The target is the glycine cleavage system H protein from Carnobacteriaceae. The binder, a nanobody, sits on a patch of strands and loops where hydrophobic and acidic side chains lie close together.

Target sequence: MTEKKRYYTEEHEWVEIIEGNTARVGITEHAQEQLGDIVFVDYTSDLQEVAVGDDIVTVESVKSVSDVYAPVSGTVTKQNEQLADAPETVNVSAMDQGWMIEMEISDPSELKHLMDEEAYQAFLAEEEA

Starting nanobody: QVQLVESGGGLVQAGGSLRLSCVVSGSDISRAFMGWYRQAPGKQRELVAAINSRDRTKYVDSVKGRFTISKDNAKKTVYLQMNSLKPEDTADYFCNLIQKGEHYIDVWGQGTQVTVSS

Predicted complex (target, then binder):
Amino acid sequence: MTEKKRYYTEEHEWVEIIEGNTARVGITEHAQEQLGDIVFVDYTSDLQEVAVGDDIVTVESVKSVSDVYAPVSGTVTKQNEQLADAPETVNVSAMDQGWMIEMEISDPSELKHLMDEEAYQAFLAEEEA
Amino acid sequence: QVQLVESGGGLVQAGGSLRLSCVVSGSDISRAFMGWYRQAPGKQRELVAAINSRDRTKYVDSVKGRFTISKDNAKKTVYLQMNSLKPEDTADYFCNLIQKGEHYIDVWGQGTQVTVSS
């Protein structure tokens, strides 16, 4: 079984490689804490092909309305349909059950620009200072 | 300047109905995320109902089937129809508007009191 690897953006998205070029994308534990109680997870219309930085999801919470961006380019193959009825899943399980899209990465070299876990924790510590 | 003004609160007997209105001035509401929140004495403010720009609605479990949120974009008004009211619905009710755009907007109304007597 292949060890799962996670990458992070400065916008607090995570990318987890499931198998080969298949990945899941969501927001970090830090991001869900900043958002507070999530009311809606709204997917971009006609979400299929994405480039890095494209809007994929709008999250509406009791505190804010925020966009989630594609961390890498590729083809969106699944949306997490559970989030339509149970958006609070992102609050309670951001890094696992709260995944937002599944995708096939078209350019894996883009992962080199993302942070690993250690770099992301250092980024969080610096941003809070 | 965006302002929200709630109205429609008052005293009502258990089982009765009220309709709250939240009139927005200074902004269009068609792209807004709006909600009704309530706060009872000694409790934290809680979401009651929300409606977004795509007309999706969400309700807290305790009001499902009894309350209905709706909006009229032309009148810049969001409504909360409250039916089958219970004493535990007694609270101050607040309207909130959040909107992303050229300028991020997050504005609250002053509130309107709803008191449900047994």
């Amino acid at each position: 079984m292949t060890e799962k690897k996670r990458y992070y953006t400065e916008e607090h998205e995570w990318v987890e490689i499931i198998e080969g070029n298949t990945a899941r994308v969501g927001i970090t534990e830090h991001a869900q804490e900043q958002l507070g109680d999530i009311v809606f997870v709204d997917y971009t219309s006609d979400l299929q092909e994405v480039a890095v930085g494209d809007d994929i999801v709008t999250v509406e919470s009791v505190k804010s309305v925020s966009d989630v961006y594609a961390p890498v380019s590729g083809t969106v193959t699944k949306q997490n349909e559970q989030l339509a009825d149970a958006p609070e899943t992102v609050n309670v399980s951001a890094m696992d059950q709260g995944w937002m899209i599944e995708m096939e990465i078209s350019d894996p070299s883009e992962l080199k620009h993302l942070m690993d876990e250690e770099a992301y924790q250092a980024f969080l510590a610096e941003e809070e200072a | 300047q965006v302002q929200l003004v709630e109205s429609g609160g008052g005293l009502v007997q258990a089982g009765g109905s009220l309709r709250l209105s939240c009139v927005v001035s200074g902004s269009d509401i068609s792209r807004a995320f709006m909600g009704w929140y309530r706060q009872a004495p000694g409790k934290q403010r809680e979401l009651v109902a929300a409606i977004n720009s795509r007309d999706r609605t969400k309700y807290v479990d305790s009001v499902k089937g009894r309350f209905t949120i709706s909006k009229d974009n032309a009148k810049k008004t969001v409504y909360l129809q409250m039916n089958s009211l219970k004493p535990e619905d007694t609270a101050d009710y607040f309207c909130n508007l959040i909107q992303k755009g050229e300028h991020y907007i997050d504005v609250w109304g002053q509130g309107t009191q709803v008191t449900v007597s047994s």

The site centres on target residues Val39 to Tyr43 and Glu60 to Asp67. Numbering is sequential along each chain, not by an antibody scheme. None of these binders was made or tested, so structures and binding effects alike are predictions.

## Step 1: Positions 50 and 98

The first changes are Ala50→Met/Ile98→Tyr. Ala50 in CDR2 grazes target Val39 and Phe40, while Ile98 in CDR3 rests on target Ser64 and Val65. The pair appears to impair predicted binding severely, and the starting design remains the current lead. No reliable pose emerges. Both replacements are larger, so crowding is plausible, but neither can be singled out.

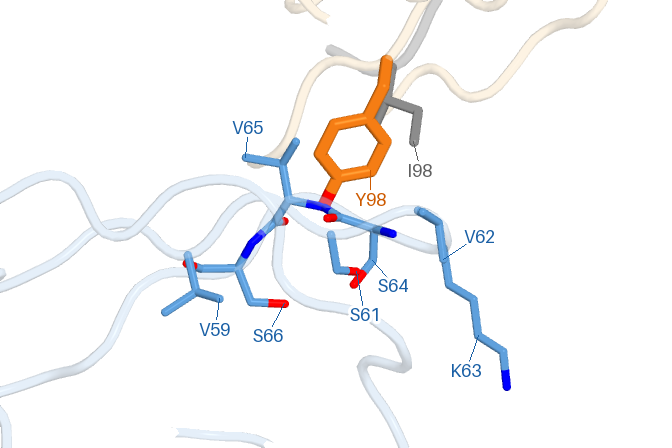
Ile98→Tyr overlaid on the earlier pose, with the old side chain gray, the new one orange and target residues, including Ser64 and Val65, blue. In every panel, a dashed line is a polar contact in that particular model; the text goes by what most predictions agree on, which may be fewer bonds.

## Step 2: Positions 52 and 54

Asn52→Ala/Arg54→Gln alters CDR2. Asn52 lies against target Phe40 and Glu60 and hydrogen-bonds to Asp42 and Glu60; Arg54 bonds to the target's Tyr43 backbone. The changes make predicted binding much weaker. The complex cannot be placed with confidence, possibly because alanine offers those carboxylates no side-chain donor, though the lost arginine may contribute.

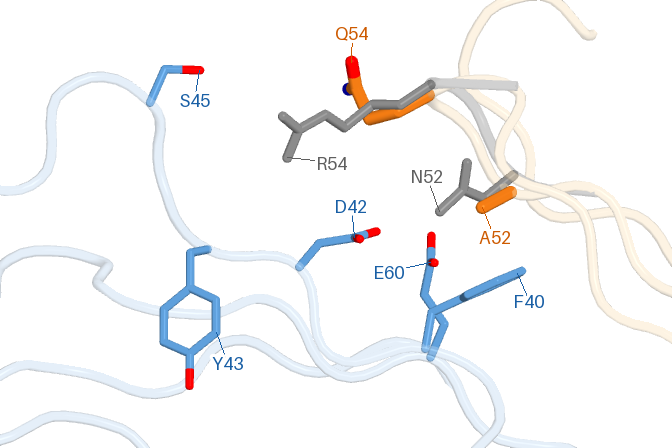
Asn52→Ala/Arg54→Gln overlaid on the earlier pose, near target Asp42, Tyr43 and Glu60.

## Step 3: Positions 31 and 104

Next comes Arg31→Lys/Tyr104→Leu. Arg31 in CDR1 has no lasting contact; Tyr104 in CDR3 touches target Ser64 and hydrogen-bonds to the Val65 backbone. Predicted binding moves upward, and this becomes the current lead. Lys31 also lacks a steady partner, Leu104 keeps Ser64 without the hydrogen bond, and binder Ile98 now reaches target Lys63. The smaller leucine may let CDR3 settle better, although the changes are not separated.

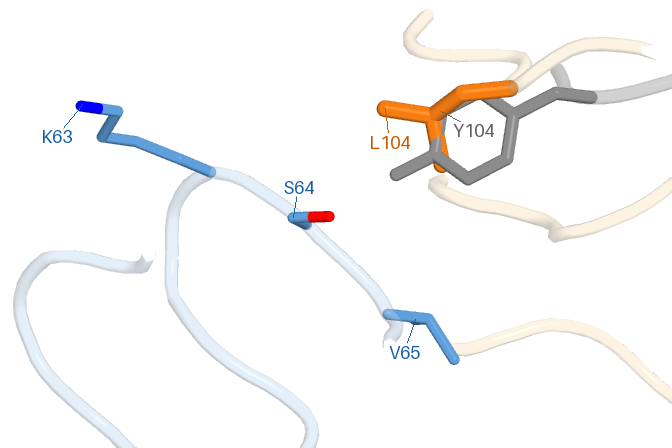
Tyr104→Leu beside target Lys63, Ser64 and Val65.

## Step 4: Positions 54 and 56

Arg54→Glu/Arg56→His replaces both CDR2 arginines. Arg54 now touches target Asp42 as well as Tyr43. Arg56 lies on target Phe40, salt-bridges Asp42 and hydrogen-bonds to the Val41 and Ala84 backbones. The pair appears to impair modelled binding. His56 keeps Phe40 and hydrogen-bonds to Asp42, but Glu54 brings negative charge near that aspartate. Repulsion and the lost arginine interactions could both contribute.

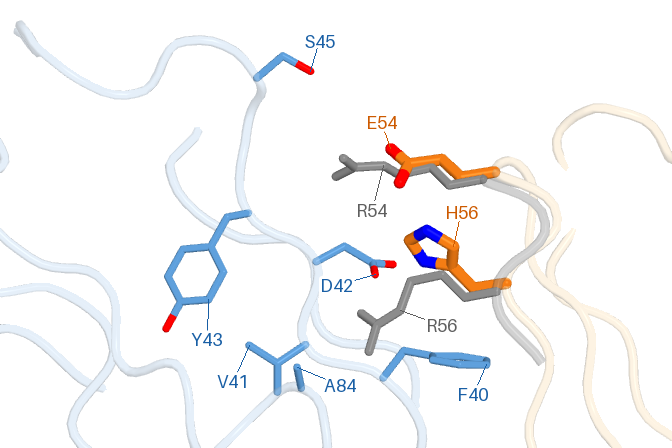
Arg54→Glu/Arg56→His around target Phe40, Asp42 and Tyr43.

## Step 5: Position 33

Phe33→Leu replaces a CDR1 ring that contacts target Val39, Phe40, Glu60 and Val65. It leaves predicted binding about the same and is not kept. Leu33 holds only Phe40. Binder Ala50 closes onto Phe40 too, and binder Ile98 trades target Val65 for Val62, so repacking may compensate.

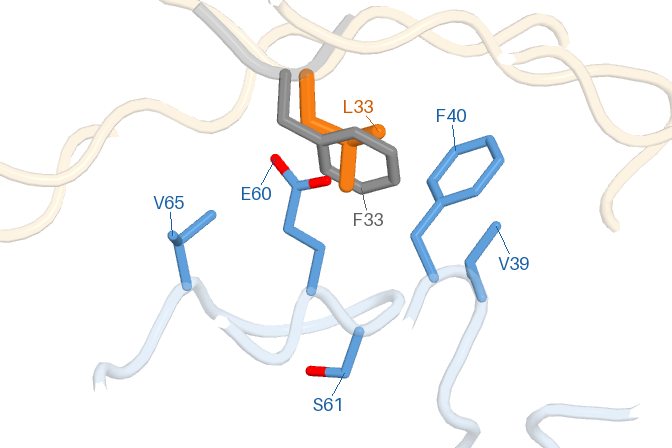
Phe33→Leu among target Val39, Phe40, Glu60 and Val65.

## Step 6: Positions 33 and 100

Phe33→Asn/Lys100→Ile changes the same ring along with CDR3's Lys100, which leans on target Val65 and salt-bridges Asp67. Expected binding moves sharply downward. There is no dependable pose; putting an amide in a largely hydrophobic patch and removing a charge pair are both possible causes.

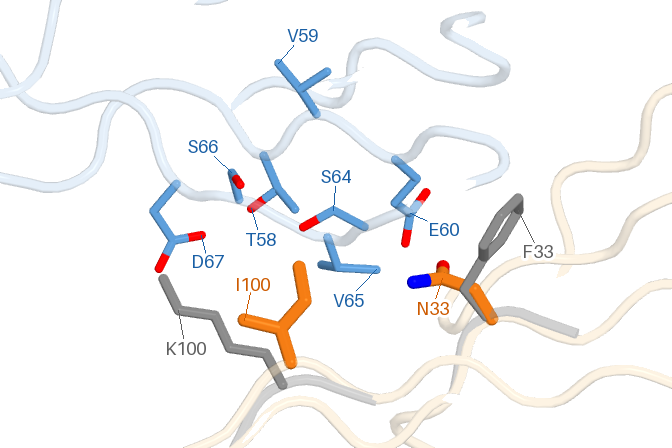
Phe33→Asn/Lys100→Ile overlaid on the earlier pose, near target Glu60, Val65 and Asp67.

## Step 7: Position 52

Asn52→Leu swaps the amide that bonds to target Asp42 and Glu60 for a hydrocarbon of similar size. It appears to impair predicted binding greatly, leaving no convincing pose. Leucine's side chain cannot donate hydrogen bonds, which suggests that filling the space is not enough here.

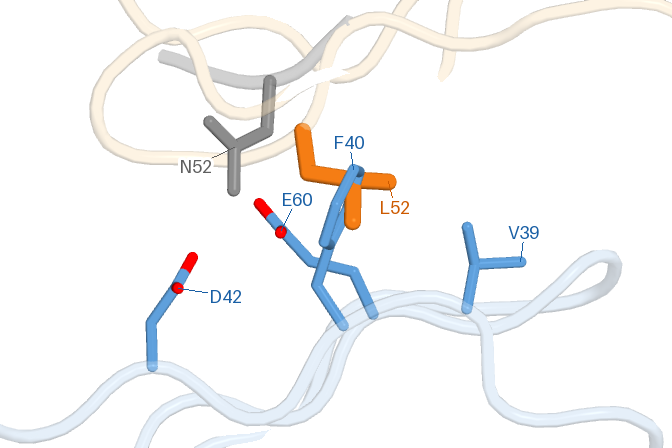
Asn52→Leu overlaid on the earlier pose, near target Asp42 and Glu60.

## Step 8: Positions 57 and 104

In Thr57→Asp/Leu104→Ala, the CDR2 threonine only brushes target Phe40, and the leucine rests on target Ser64. The changes make computed binding weaker. Asp57 stays marginal, while Ala104 loses steady contact. Alanine is probably too short, though adding an acid near an acidic site may also cost something.

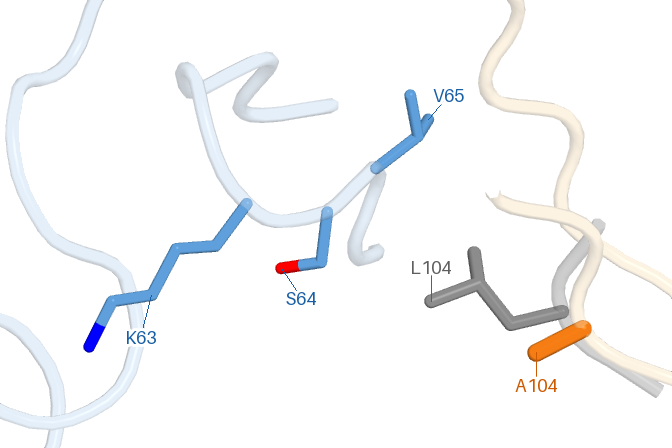
Leu104→Ala beside target Lys63, Ser64 and Val65.

## Step 9: Position 104

Leu104→Trp enlarges the side chain resting on target Ser64. Predicted binding falls steeply. Trp104 adds contact with target Val65, and binder Arg56 with Asp42, but Arg54 and Arg56 lose their hydrogen bonds to the target backbone. The bulky indole may shift the whole nanobody at CDR2's expense.

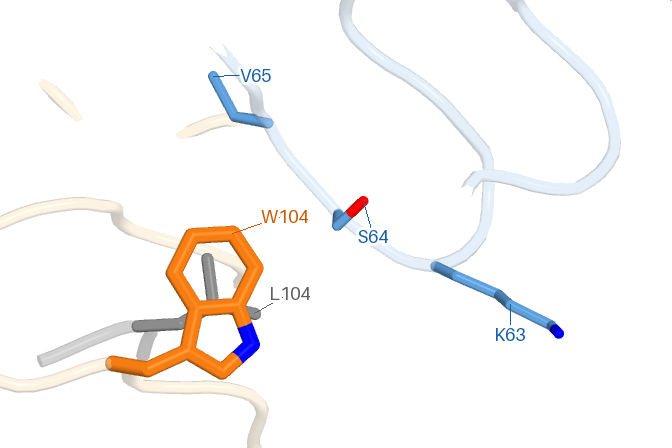
Leu104→Trp beside target Lys63, Ser64 and Val65.

## Step 10: Position 50

Ala50→Arg replaces the methyl group lying just off target Val39 and Phe40. It appears to impair modelled binding severely, and no trustworthy pose results. As with methionine earlier, there may be no room for a long side chain, and this one also brings charge to a hydrophobic surface.

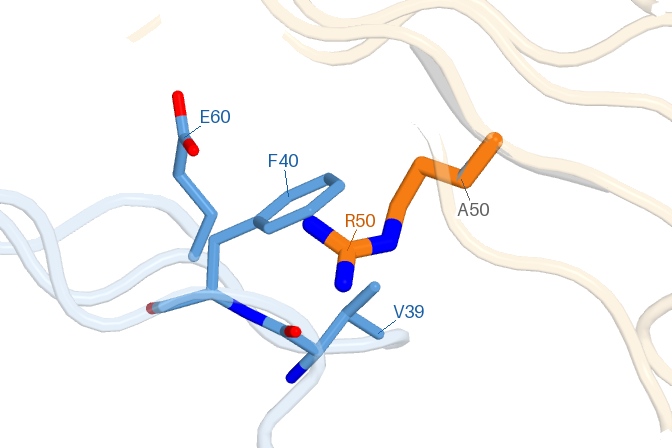
Ala50→Arg overlaid on the earlier pose, near target Val39, Phe40 and Glu60.

## Step 11: Position 33

Phe33→Tyr adds a hydroxyl to the ring seated among target Val39, Phe40, Glu60 and Val65. It makes predicted binding weaker. Tyr33 gains a hydrogen bond to the target's Ser61 backbone but leaves Val39, while binder Ala50 meets Phe40. Perhaps the new bond does not repay the lost packing and the cost of stripping water from the hydroxyl.

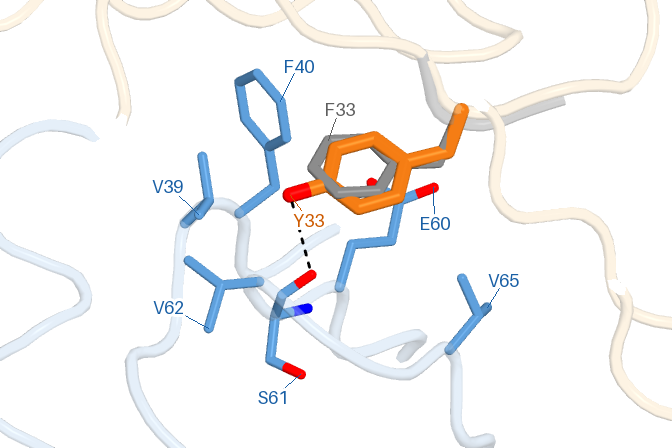
Phe33→Tyr among target Val39, Phe40, Glu60 and Ser61.

## Step 12: Position 54

Arg54→Phe removes the arginine that touches target Asp42 and bonds to the Tyr43 backbone. Expected binding holds roughly level, and the current lead stays. Phe54 still lies against Asp42, suggesting that neither the positive charge nor the hydrogen bond is essential here.

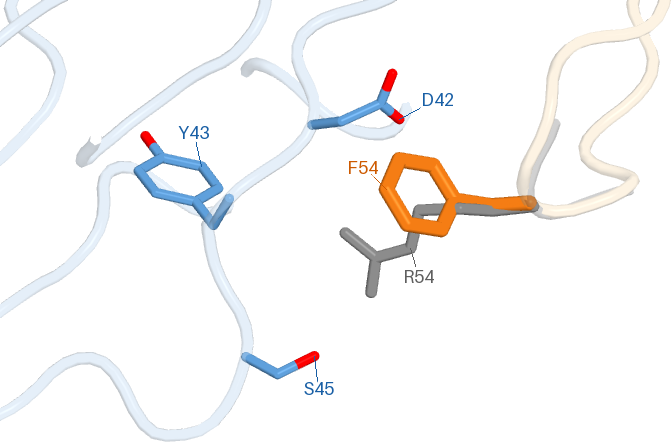
Arg54→Phe beside target Asp42, Tyr43 and Ser45.

## Step 13: Position 56

Arg56→Phe makes the same swap at the arginine engaging target Phe40, Val41, Asp42 and Ala84. It appears to impair predicted binding. Phe56 retains only the Phe40 contact, so the salt bridge and backbone hydrogen bonds probably matter; histidine lacks them too.

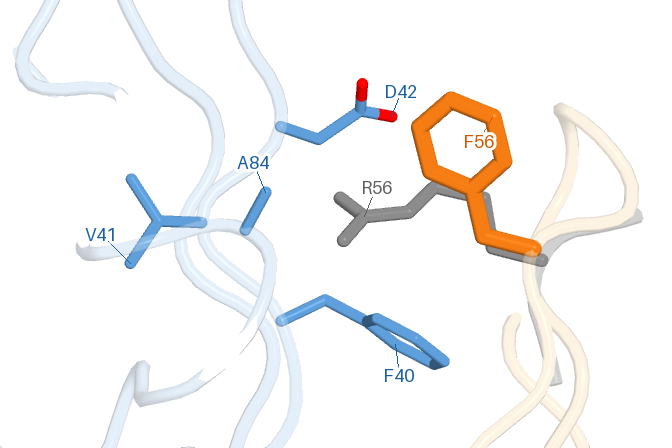
Arg56→Phe among target Phe40, Val41, Asp42 and Ala84.

## Step 14: Position 100

Lys100→Leu changes the residue that lies along target Val65 and pairs with Asp67. It makes computed binding much weaker, with no well-defined pose. Isoleucine in step 6 also removes this charge, which points to the salt bridge as an anchor.

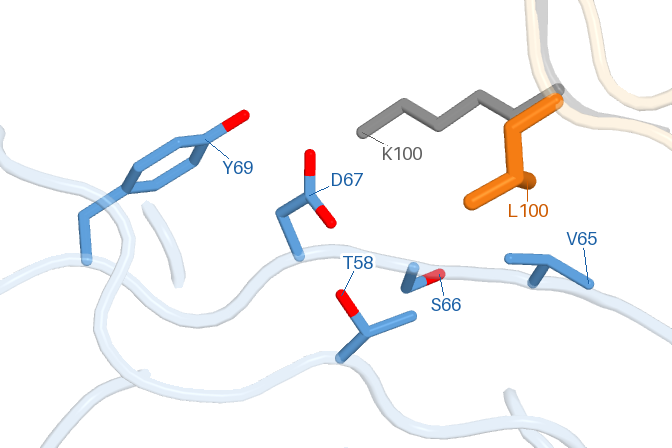
Lys100→Leu overlaid on the earlier pose, near target Val65 and Asp67.

## Step 15: Position 52

Asn52→Phe puts a ring where the amide meets target Phe40, Asp42 and Glu60. Predicted binding drops sharply, and the nanobody finds no reliable placement. Small, medium and large nonpolar replacements have all fared badly, implicating lost hydrogen bonding more than size.

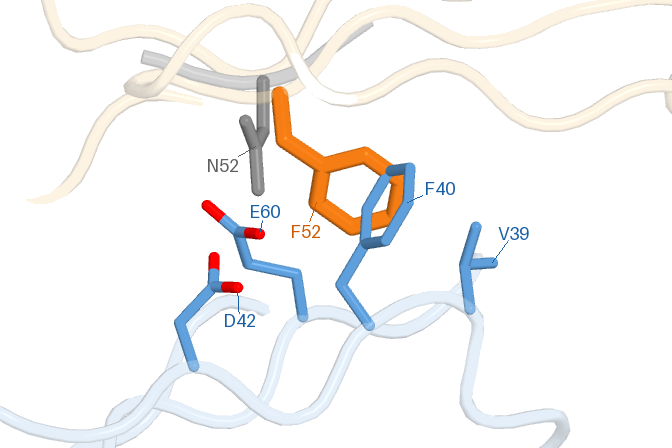
Asn52→Phe overlaid on the earlier pose, near target Phe40, Asp42 and Glu60.

## Step 16: Position 98

Ile98→Lys replaces the branched side chain against target Lys63, Ser64 and Val65. It appears to improve predicted binding and is kept. Lys98 preserves those contacts and adds a hydrogen bond to the target's Val62 backbone. Its methylenes probably stand in for isoleucine while its amine reaches a carbonyl.

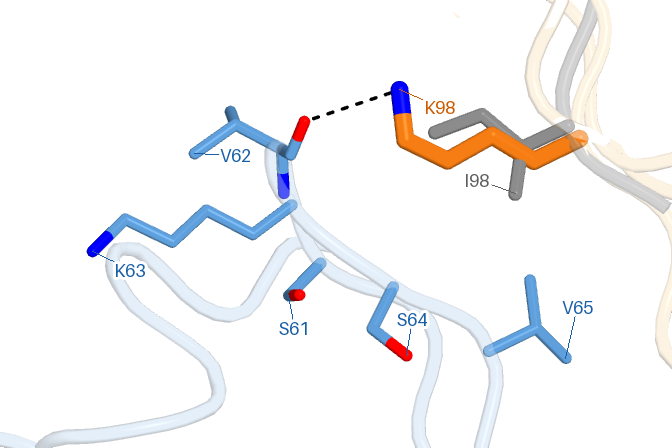
Ile98→Lys beside target Val62, Lys63, Ser64 and Val65.

## What this target wants

The best design carries Arg31→Lys/Ile98→Lys/Tyr104→Leu. It has a confidently modelled interface and is predicted to bind far better than the starting nanobody.

Final sequence: QVQLVESGGGLVQAGGSLRLSCVVSGSDISKAFMGWYRQAPGKQRELVAAINSRDRTKYVDSVKGRFTISKDNAKKTVYLQMNSLKPEDTADYFCNLKQKGEHLIDVWGQGTQVTVSS

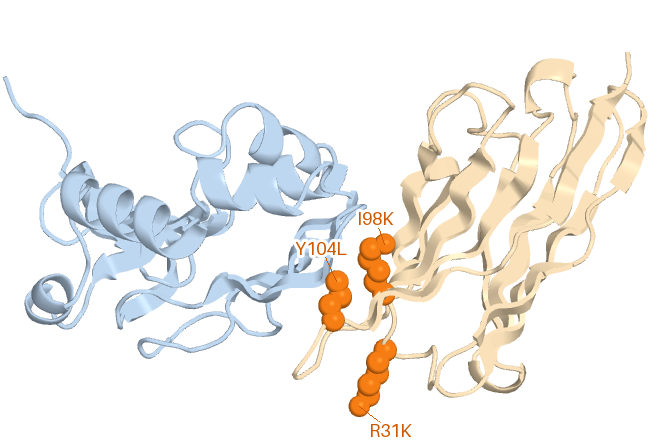
The final complex, with the target pale blue, the binder pale orange and side chains that differ from the start as orange spheres.

The predictions favor a binder that covers the target's hydrophobic patch and gives the neighbouring acids partners: Asn52 for target Asp42 and Glu60, Arg56 for Asp42 and nearby backbone, and Lys100 for Asp67. Over the patch, binder position 33 suits phenylalanine or leucine, alongside binder Leu47 and Lys58, which were never varied. Position 50 seems to need a small residue. Against the target's Val62 to Val65 stretch, lysine is favored at binder position 98 and a medium-sized hydrophobe at 104, while 54 accepts either arginine or phenylalanine.

The predictions argue against nonpolar replacements at 52, 56 or 100, long side chains at 50, tryptophan at 104, tyrosine at 33 and probably an acid at 54. An added contact seems to help when the existing ones survive it.